Student: The target is a bacterial RidA family protein: MTHQRILTKSSKDGDIFPDIDYRTSKAVRAGNMVFVEGQTGLTMDGSGFVGEGDPAAQADNAMKNVKVILEAAGARMEDICKITTYVTDASYRDLVYPVLARHMPAVYPCSTGVVVSALGKPYADFEIDVFAVIPSERAAETNSPGS

The starting antibody Fv, numbered sequentially along its heavy chain (HC) and light chain (LC), is: VH: DVQLQESGPSLVKPSQTLSLTCSVTGDLVSASLWSWIRKFPGNRLEYMGYVSSIGIALYNPSLKSRISITRDTSKNQYYLDLNSVTTEDTATYYCANGALEYWGQGTLVTVSA VL: DIVLTQSPATLSVTPGNSVSLSCRASQSILEKLHWYQQKSHESPRLLIKFVDIRLSGIPSRFSGSGSGTDFTLSINSVETEDFGMYFCQQSYRSPYTFGGGTKLEIK

Folding the sequences together gives this model.
Amino acid sequence: MTHQRILTKSSKDGDIFPDIDYRTSKAVRAGNMVFVEGQTGLTMDGSGFVGEGDPAAQADNAMKNVKVILEAAGARMEDICKITTYVTDASYRDLVYPVLARHMPAVYPCSTGVVVSALGKPYADFEIDVFAVIPSERAAETNSPGS
Amino acid sequence: DVQLQESGPSLVKPSQTLSLTCSVTGDLVSASLWSWIRKFPGNRLEYMGYVSSIGIALYNPSLKSRISITRDTSKNQYYLDLNSVTTEDTATYYCANGALEYWGQGTLVTVSA
Amino acid sequence: DIVLTQSPATLSVTPGNSVSLSCRASQSILEKLHWYQQKSHESPRLLIKFVDIRLSGIPSRFSGSGSGTDFTLSINSVETEDFGMYFCQQSYRSPYTFGGGTKLEIK
């Protein structure tokens, strides 16, 4: 089974690592499993940042991005099984988790939350990792050309 | 274009509650995090706390149980209440957004017997 | 609480000369340090965020540098409109704190 690389990019296509060709995807689909790149307040095209100084707004943007990425991989928000959240201050947890709940009202994912010193950008205060698993019946339908 | 404006009394007696309103235009109080900051005589600035888009407030520990920051999303306003004031609470009070990029004009509150 | 110590408290300068303002943190705040200008009877104005990111509309003569505990705001060729108070502020840990300020005044 061949892995599907969703919304691929190179660090040379932006200003992340101009001297290094670091190639990533917004998601990788391996059979039924979907691995989503960490999402923040960064816009999908990398051109802007939503919610500077506002961790709840960053979480809202991150979850909107997750939805777009999952759908591009043939998954849905309800297919999310595991999340890991990163905040840069413990007080931000009370701001971000209600936002996550609003985006996942009946999903009930496994959740790990951590506080870190910093994220990839100095203005990023929230990041989320998402793992999803597409149910076998639906995954077979989305693996076929012309499905 | 976000704009903030403080309003409230300019004089408060010791032991009373200082109550201020911040009126917001160009953004929704329900959608963002909103802060209160004060500047004492002698140019010392103090971050007082915030109320989040979901209505949870966080306060500077130096103000503890004396402070309350609340909001009314139907009026697009948020509020500061500071209990049991003393002359040491005399300051210019500012409202601001979460990034501290947009500030109100400030309102001087004098606490005097 | 993280203490930010600004020095000097007052800095007198002839317009056209360059100055540097210091801000020191009591512990590492990484790059979560911001600079504000406040003129008489005005609200604070955010000049530079995250050490060296200049806000739109701020003249290029303003620049920031530093990391960890030691930070500098530089003003090349000071102009008459630059006189006033300058504050640093950290957003690394709650509660956010401000420095005591540096007054920039005409010599």

Tutor: Every structure and outcome here is predicted, with no binding measurements involved.

Student: Would HC Y50E/A99I be a step backward for this binder?

Tutor: Yes, predicted binding worsens, so the start remains the baseline. HC Y50 in CDR-H2 rests against target L95, whereas glutamate finds no stable partner. HC I99 in CDR-H3 meets target E52 more fully than alanine, and HC L58 picks up L95, but trading an aromatic ring for a charge beside leucine may cost more.

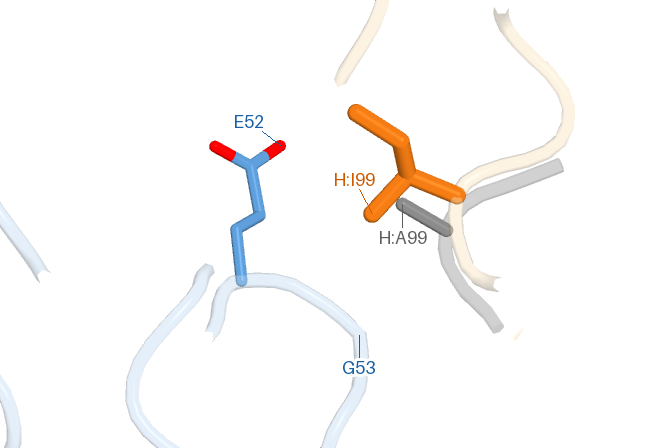
HC A99I near target E52 and G53, with the old side chain gray, the new one orange and target residues blue. The close-ups each come from a single predicted structure, whose polar contacts are dashed; only those that persist from model to model count as bonds in the text.

Student: Is HC I54V/A99S an upgrade or a downgrade?

Tutor: A predicted upgrade, and the new baseline. In CDR-H2, HC I54 packs against target P98, while the shorter valine only brushes L95, V99 and R102. HC S99 grazes target E52 and G53, as alanine does. These contacts don't explain the gain.

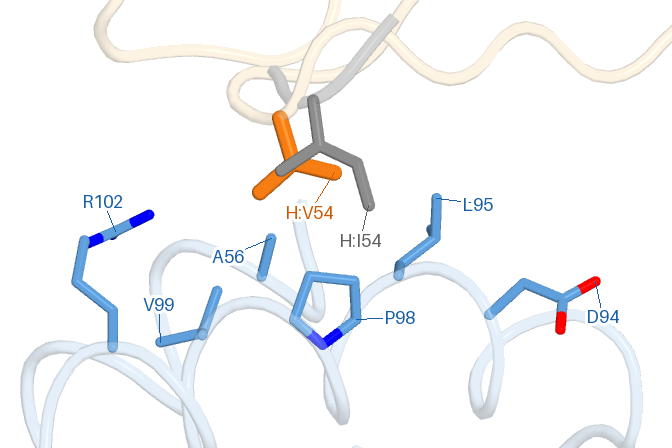
HC I54V beside target L95, P98, V99 and R102.

Student: True or false: HC S53Y with LC R93Y binds less well than the baseline.

Tutor: True, far less well in the prediction, with no reliable pose. HC S53 in CDR-H2 lies lightly against target D54 and A56, and LC R93 in CDR-L3 hydrogen-bonds to the backbone of target T88. Crowding at the first site or losing the bond at the second could be responsible.

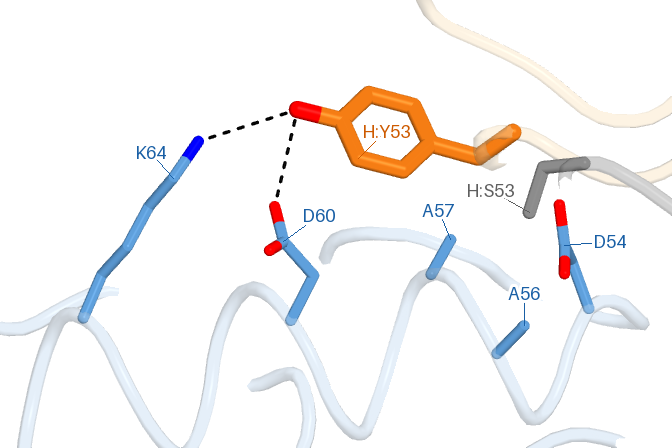
HC S53Y near target D54, A56 and D60.

Student: Is binding lost with LC S91V/R93K?

Tutor: It is predicted to decline. In CDR-L3, LC S91 has a faint contact with target Y92 that valine doesn't maintain. LC K93 gives up arginine's bond to the target T88 backbone and merely skims D89. The charge is preserved, so arginine's reach and hydrogen-bonding geometry may matter.

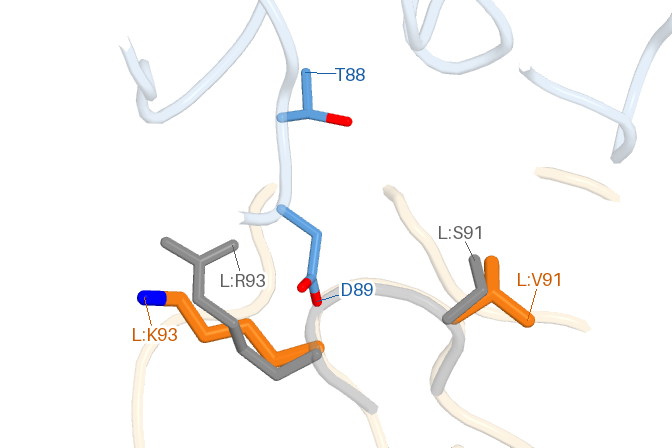
LC S91V/R93K with target T88 and D89.

Student: How would you describe the impact of HC S52Y/S53N?

Tutor: Strongly negative, by prediction. These CDR-H2 serines lightly touch the target, HC S52 at L95 and HC S53 at D54 and A56. With larger replacements, no dependable pose emerges, perhaps because the loop has little room here.

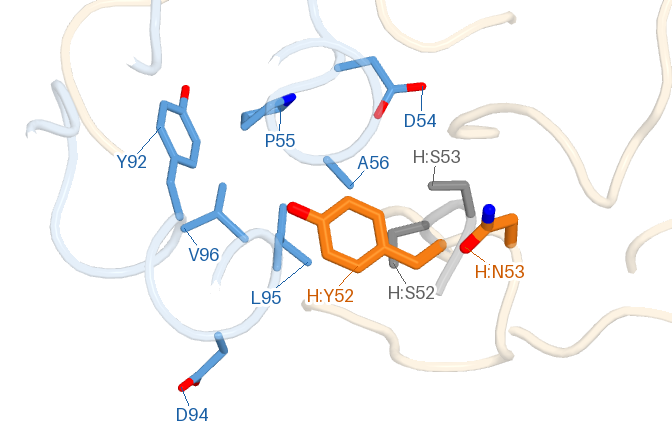
HC S52Y/S53N laid onto the earlier design's pose, near target D54, A56 and L95.

Student: Could you help me understand how HC G98A affects recognition?

Tutor: Predicted recognition improves, making this the baseline. In CDR-H3, glycine hardly reaches target G53, whereas alanine nestles against G53 and D54. The added methyl probably fills a small gap and may steady the loop. The gain comes despite LC Y96 losing its hydrogen bond to target Y92.

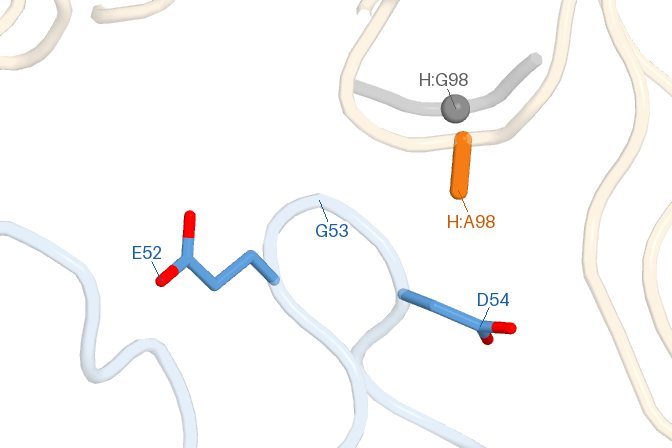
HC G98A beside target E52, G53 and D54.

Student: Would LC L30V/Y92K set the binder back?

Tutor: No, it is a predicted advance and becomes the baseline. LC V30 in CDR-L1 skims target S117 and A118, just as leucine does. In CDR-L3, LC Y92 only brushes target D89 and S117, but lysine bonds to the T88 backbone and lies against S117. Hydrogen bonds also form from LC K32, S94 and Y96 to target P122's backbone, S91 and Y92 respectively, while HC V54 loses packing on target L95. Lysine plausibly drives the gain, though it isn't tested alone.

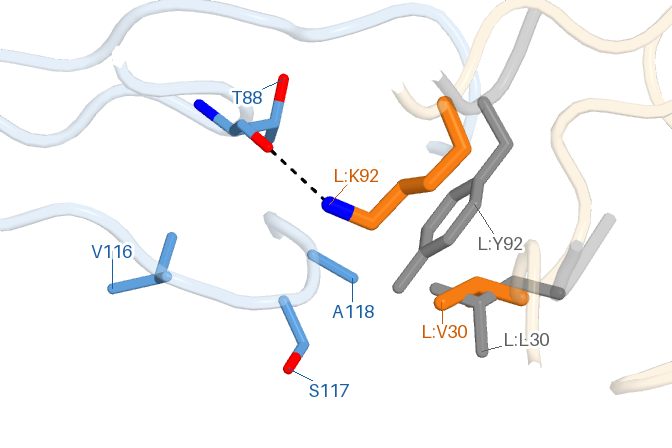
LC L30V/Y92K near target T88, S117 and A118.

Student: Upgrade or downgrade for LC F50S?

Tutor: A large predicted downgrade. LC F50 in CDR-L2 presses against target E52, P122 and Y123, and serine leaves no convincing pose. Proline and tyrosine offer good surfaces for an aromatic ring, which a small polar group presumably cannot cover.

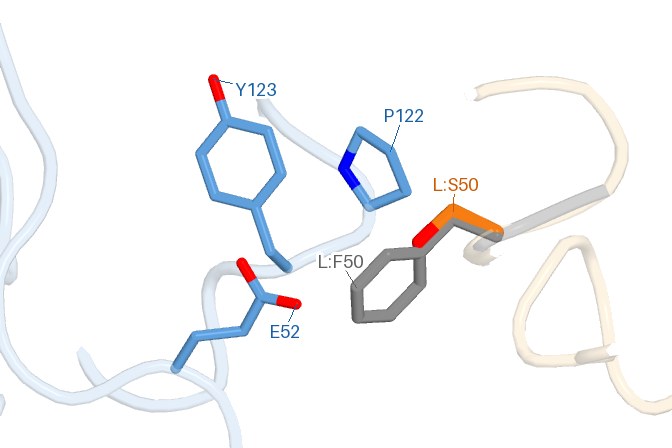
LC F50S laid onto the earlier design's pose, with target E52, P122 and Y123.

Student: True or false: HC L33A with LC F50K falls short of the baseline.

Tutor: True, predicted binding is far weaker, and the pose is uncertain. HC L33 in CDR-H1 packs against target D54 and bonds to it through its own backbone. Alanine offers less surface there, while lysine removes the LC ring from target P122 and Y123. Either could hurt.

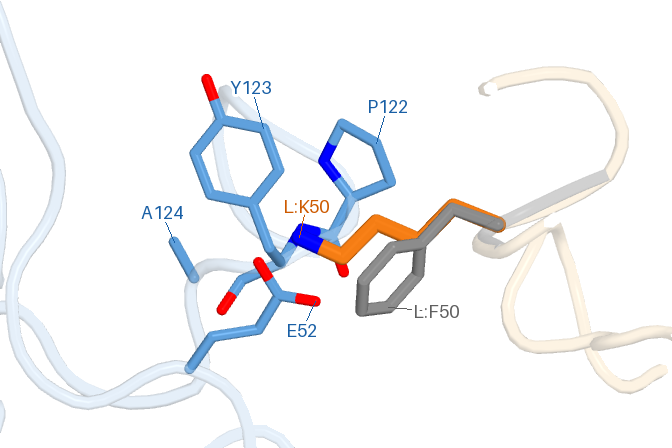
LC F50K laid onto the earlier design's pose, near target E52, P122 and Y123.

Student: Does HC V54T/A98G cost any binding?

Tutor: No, predicted binding is about the same, and the baseline stays. HC V54 brushes target A56, L95, P98, V99 and R102, and similarly shaped threonine keeps only the last two. HC G98 loosens alanine's contact with target G53. Why this costs nothing, given alanine's earlier benefit, is unclear.

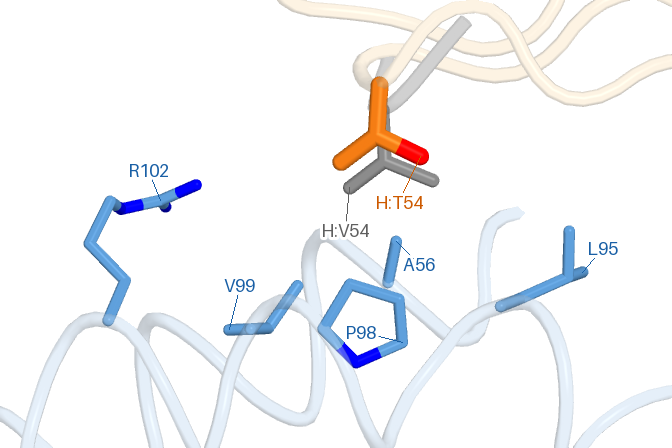
HC V54T near target L95, P98, V99 and R102.

Student: What is the impact of LC K32E/F50L?

Tutor: Very negative in the prediction, with no trustworthy pose. LC K32 in CDR-L1 lies against target T88, bonds to the P122 backbone and forms a salt bridge with D125. Glutamate would likely repel that aspartate. Leucine at LC 50 stays hydrophobic but lacks the flat ring, so both mutations are suspect.

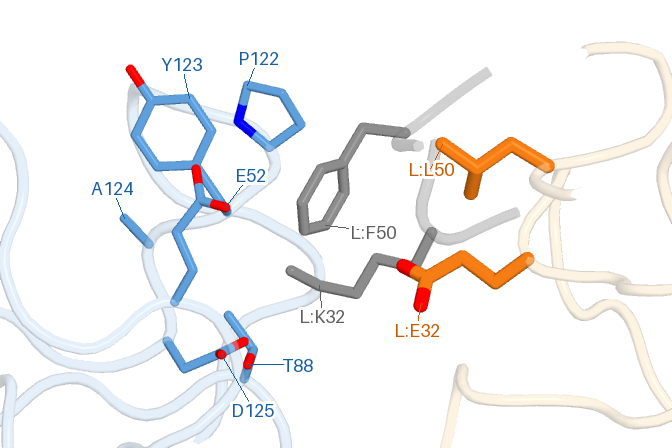
LC K32E/F50L with target T88, P122, Y123 and D125.

Student: What does HC L33N/S53F do to recognition?

Tutor: Predicted recognition suffers badly. HC N33, like leucine, packs against and hydrogen-bonds to target D54. HC F53 goes beyond serine's light touch to meet target A56, D60 and V99, and HC V54 gains target R102. However, HC I56 comes off target L95, and LC S94 loses its bond to target S91. The bulky ring may shift the binder, so new contacts need not mean a better fit.

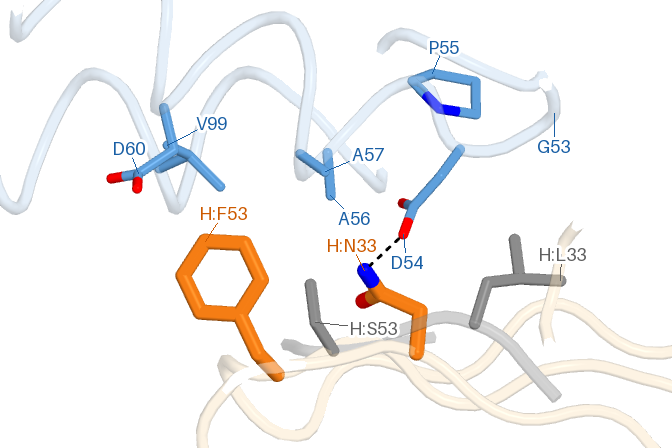
HC L33N/S53F near target D54, A56, D60 and V99.

Student: Would HC A31E/S32R be a move backward?

Tutor: No, predicted binding improves, and this becomes the baseline. Both CDR-H1 positions only graze target D54 before and after, and LC F50 loses its packing against target E52. Arginine may complement this acidic patch from a distance, but the contacts don't account for the gain.

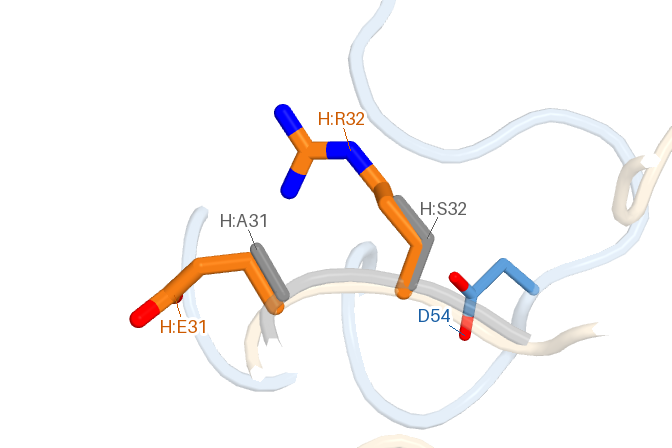
HC A31E/S32R near target D54.

Student: Is HC A98N with LC Y96I an upgrade or a downgrade?

Tutor: A predicted downgrade. HC N98 keeps alanine's contact with target D54 and bonds to the E52 backbone, but no longer packs on G53. In CDR-L3, isoleucine cannot make LC Y96's hydrogen bond to target Y92. LC K49 and F50 gain packing on target E52, while HC S99 loses it and HC V54 leaves target P98. The missing tyrosine could be the cost, but so could the larger asparagine.

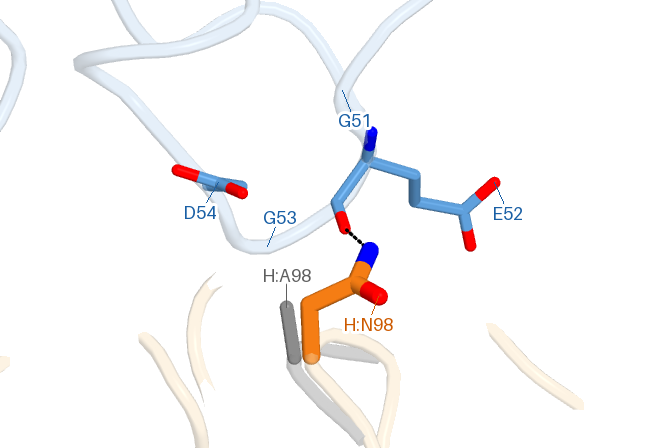
HC A98N beside target E52, G53 and D54.

Student: True or false: HC R32S/A98G no longer matches the baseline.

Tutor: True, it is predicted to bind less well. HC S32 grazes target D54 as arginine does, while HC G98 gives up alanine's snug fit against G53 and D54. LC K49 gains packing on target E52. Since glycine is tolerated alongside HC V54T, the lost positive charge may contribute, though this step cannot separate the two.

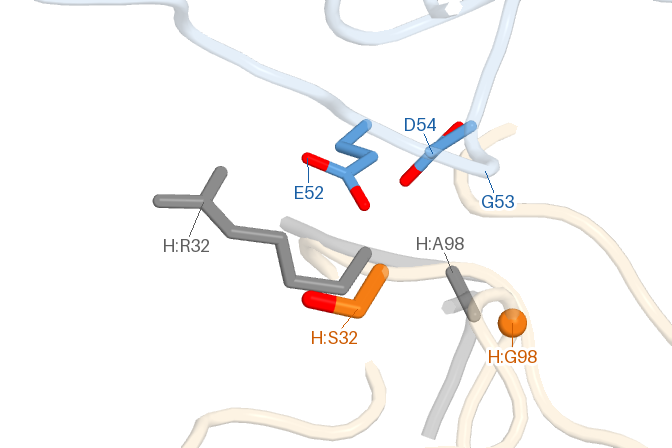
HC R32S/A98G near target E52, G53 and D54.

Student: Is binding lost with HC A98G and LC S94Q?

Tutor: No, it is predicted to hold about level, and the baseline stays. HC G98 again retreats to faint contacts, here with target E52 and G53. In CDR-L3, LC Q94 brushes target D89 and S91 as serine does, adding Y92. HC V54 gains target L95, while LC Y96 loses its bond to target Y92. Alanine's advantage at HC 98 seems to depend on context.

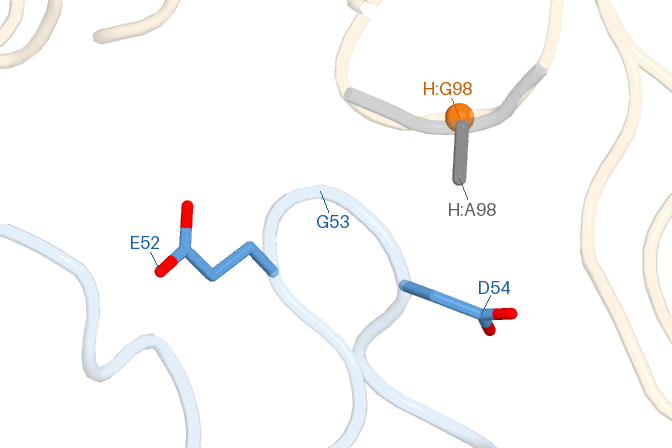
HC A98G with target E52, G53 and D54.

Student: How would you describe the effect of LC F50R?

Tutor: Strongly negative, according to the prediction. Arginine keeps phenylalanine's contacts with target P122 and Y123 and adds a salt bridge to E52. Yet HC S99 comes off target E52, LC K32 loses its bond to target P122, and LC K92 leaves target S117. The bridge apparently cannot replace the ring's fit.

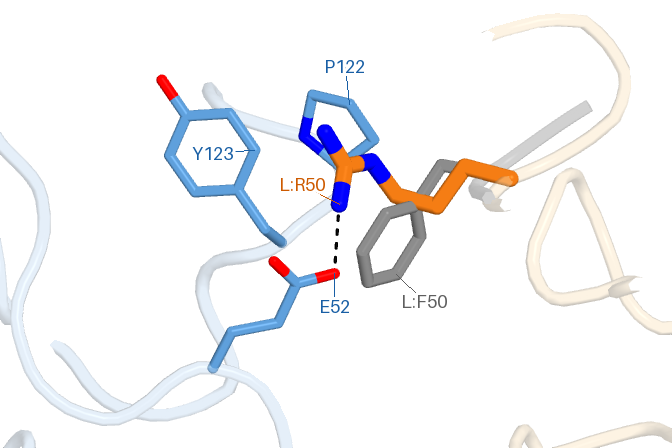
LC F50R with target E52, P122 and Y123.

Student: Which design comes out best overall?

Tutor: The one carrying HC A31E/S32R/I54V/G98A/A99S and LC L30V/Y92K. It is predicted to bind far better than the start, with a confidently modelled interface: VH: DVQLQESGPSLVKPSQTLSLTCSVTGDLVSERLWSWIRKFPGNRLEYMGYVSSVGIALYNPSLKSRISITRDTSKNQYYLDLNSVTTEDTATYYCANASLEYWGQGTLVTVSA VL: DIVLTQSPATLSVTPGNSVSLSCRASQSIVEKLHWYQQKSHESPRLLIKFVDIRLSGIPSRFSGSGSGTDFTLSINSVETEDFGMYFCQQSKRSPYTFGGGTKLEIK

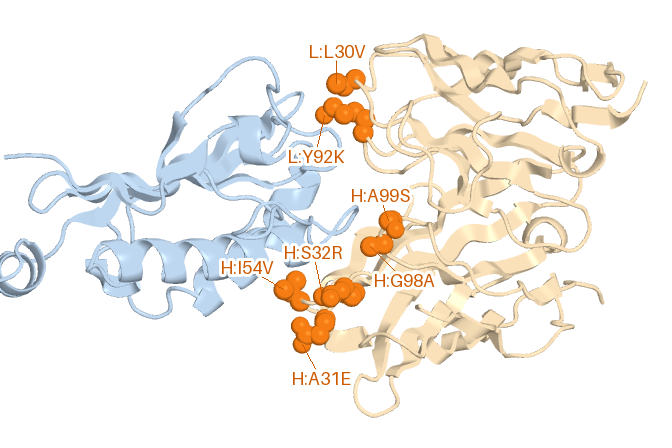
The final complex, with the target pale blue, the binder pale orange and side chains that differ from the start as orange spheres.

Student: So what does this target want from a binder?

Tutor: The predictions favor an aromatic ring at LC 50 against target P122 and Y123, surrounded by positive side chains: LC K32 for target D125, framework LC K49 for E52, LC K92 for the T88 backbone and LC R93 for D89. LC Y96 offers a hydrogen bond to target Y92, though that bond comes and goes.

On the heavy chain, they favor hydrophobic contact from HC Y50, V54 and I56 with target L95 and P98. HC L33 and the small HC A98 and S99 fit the target's E52 to D54 stretch, with HC R32 possibly helping nearby.

They most clearly disfavor replacing LC F50, even for a salt bridge. On evidence from paired mutations, they also argue against enlarging HC S52 or S53, and against acidic side chains at HC 50 or LC 32.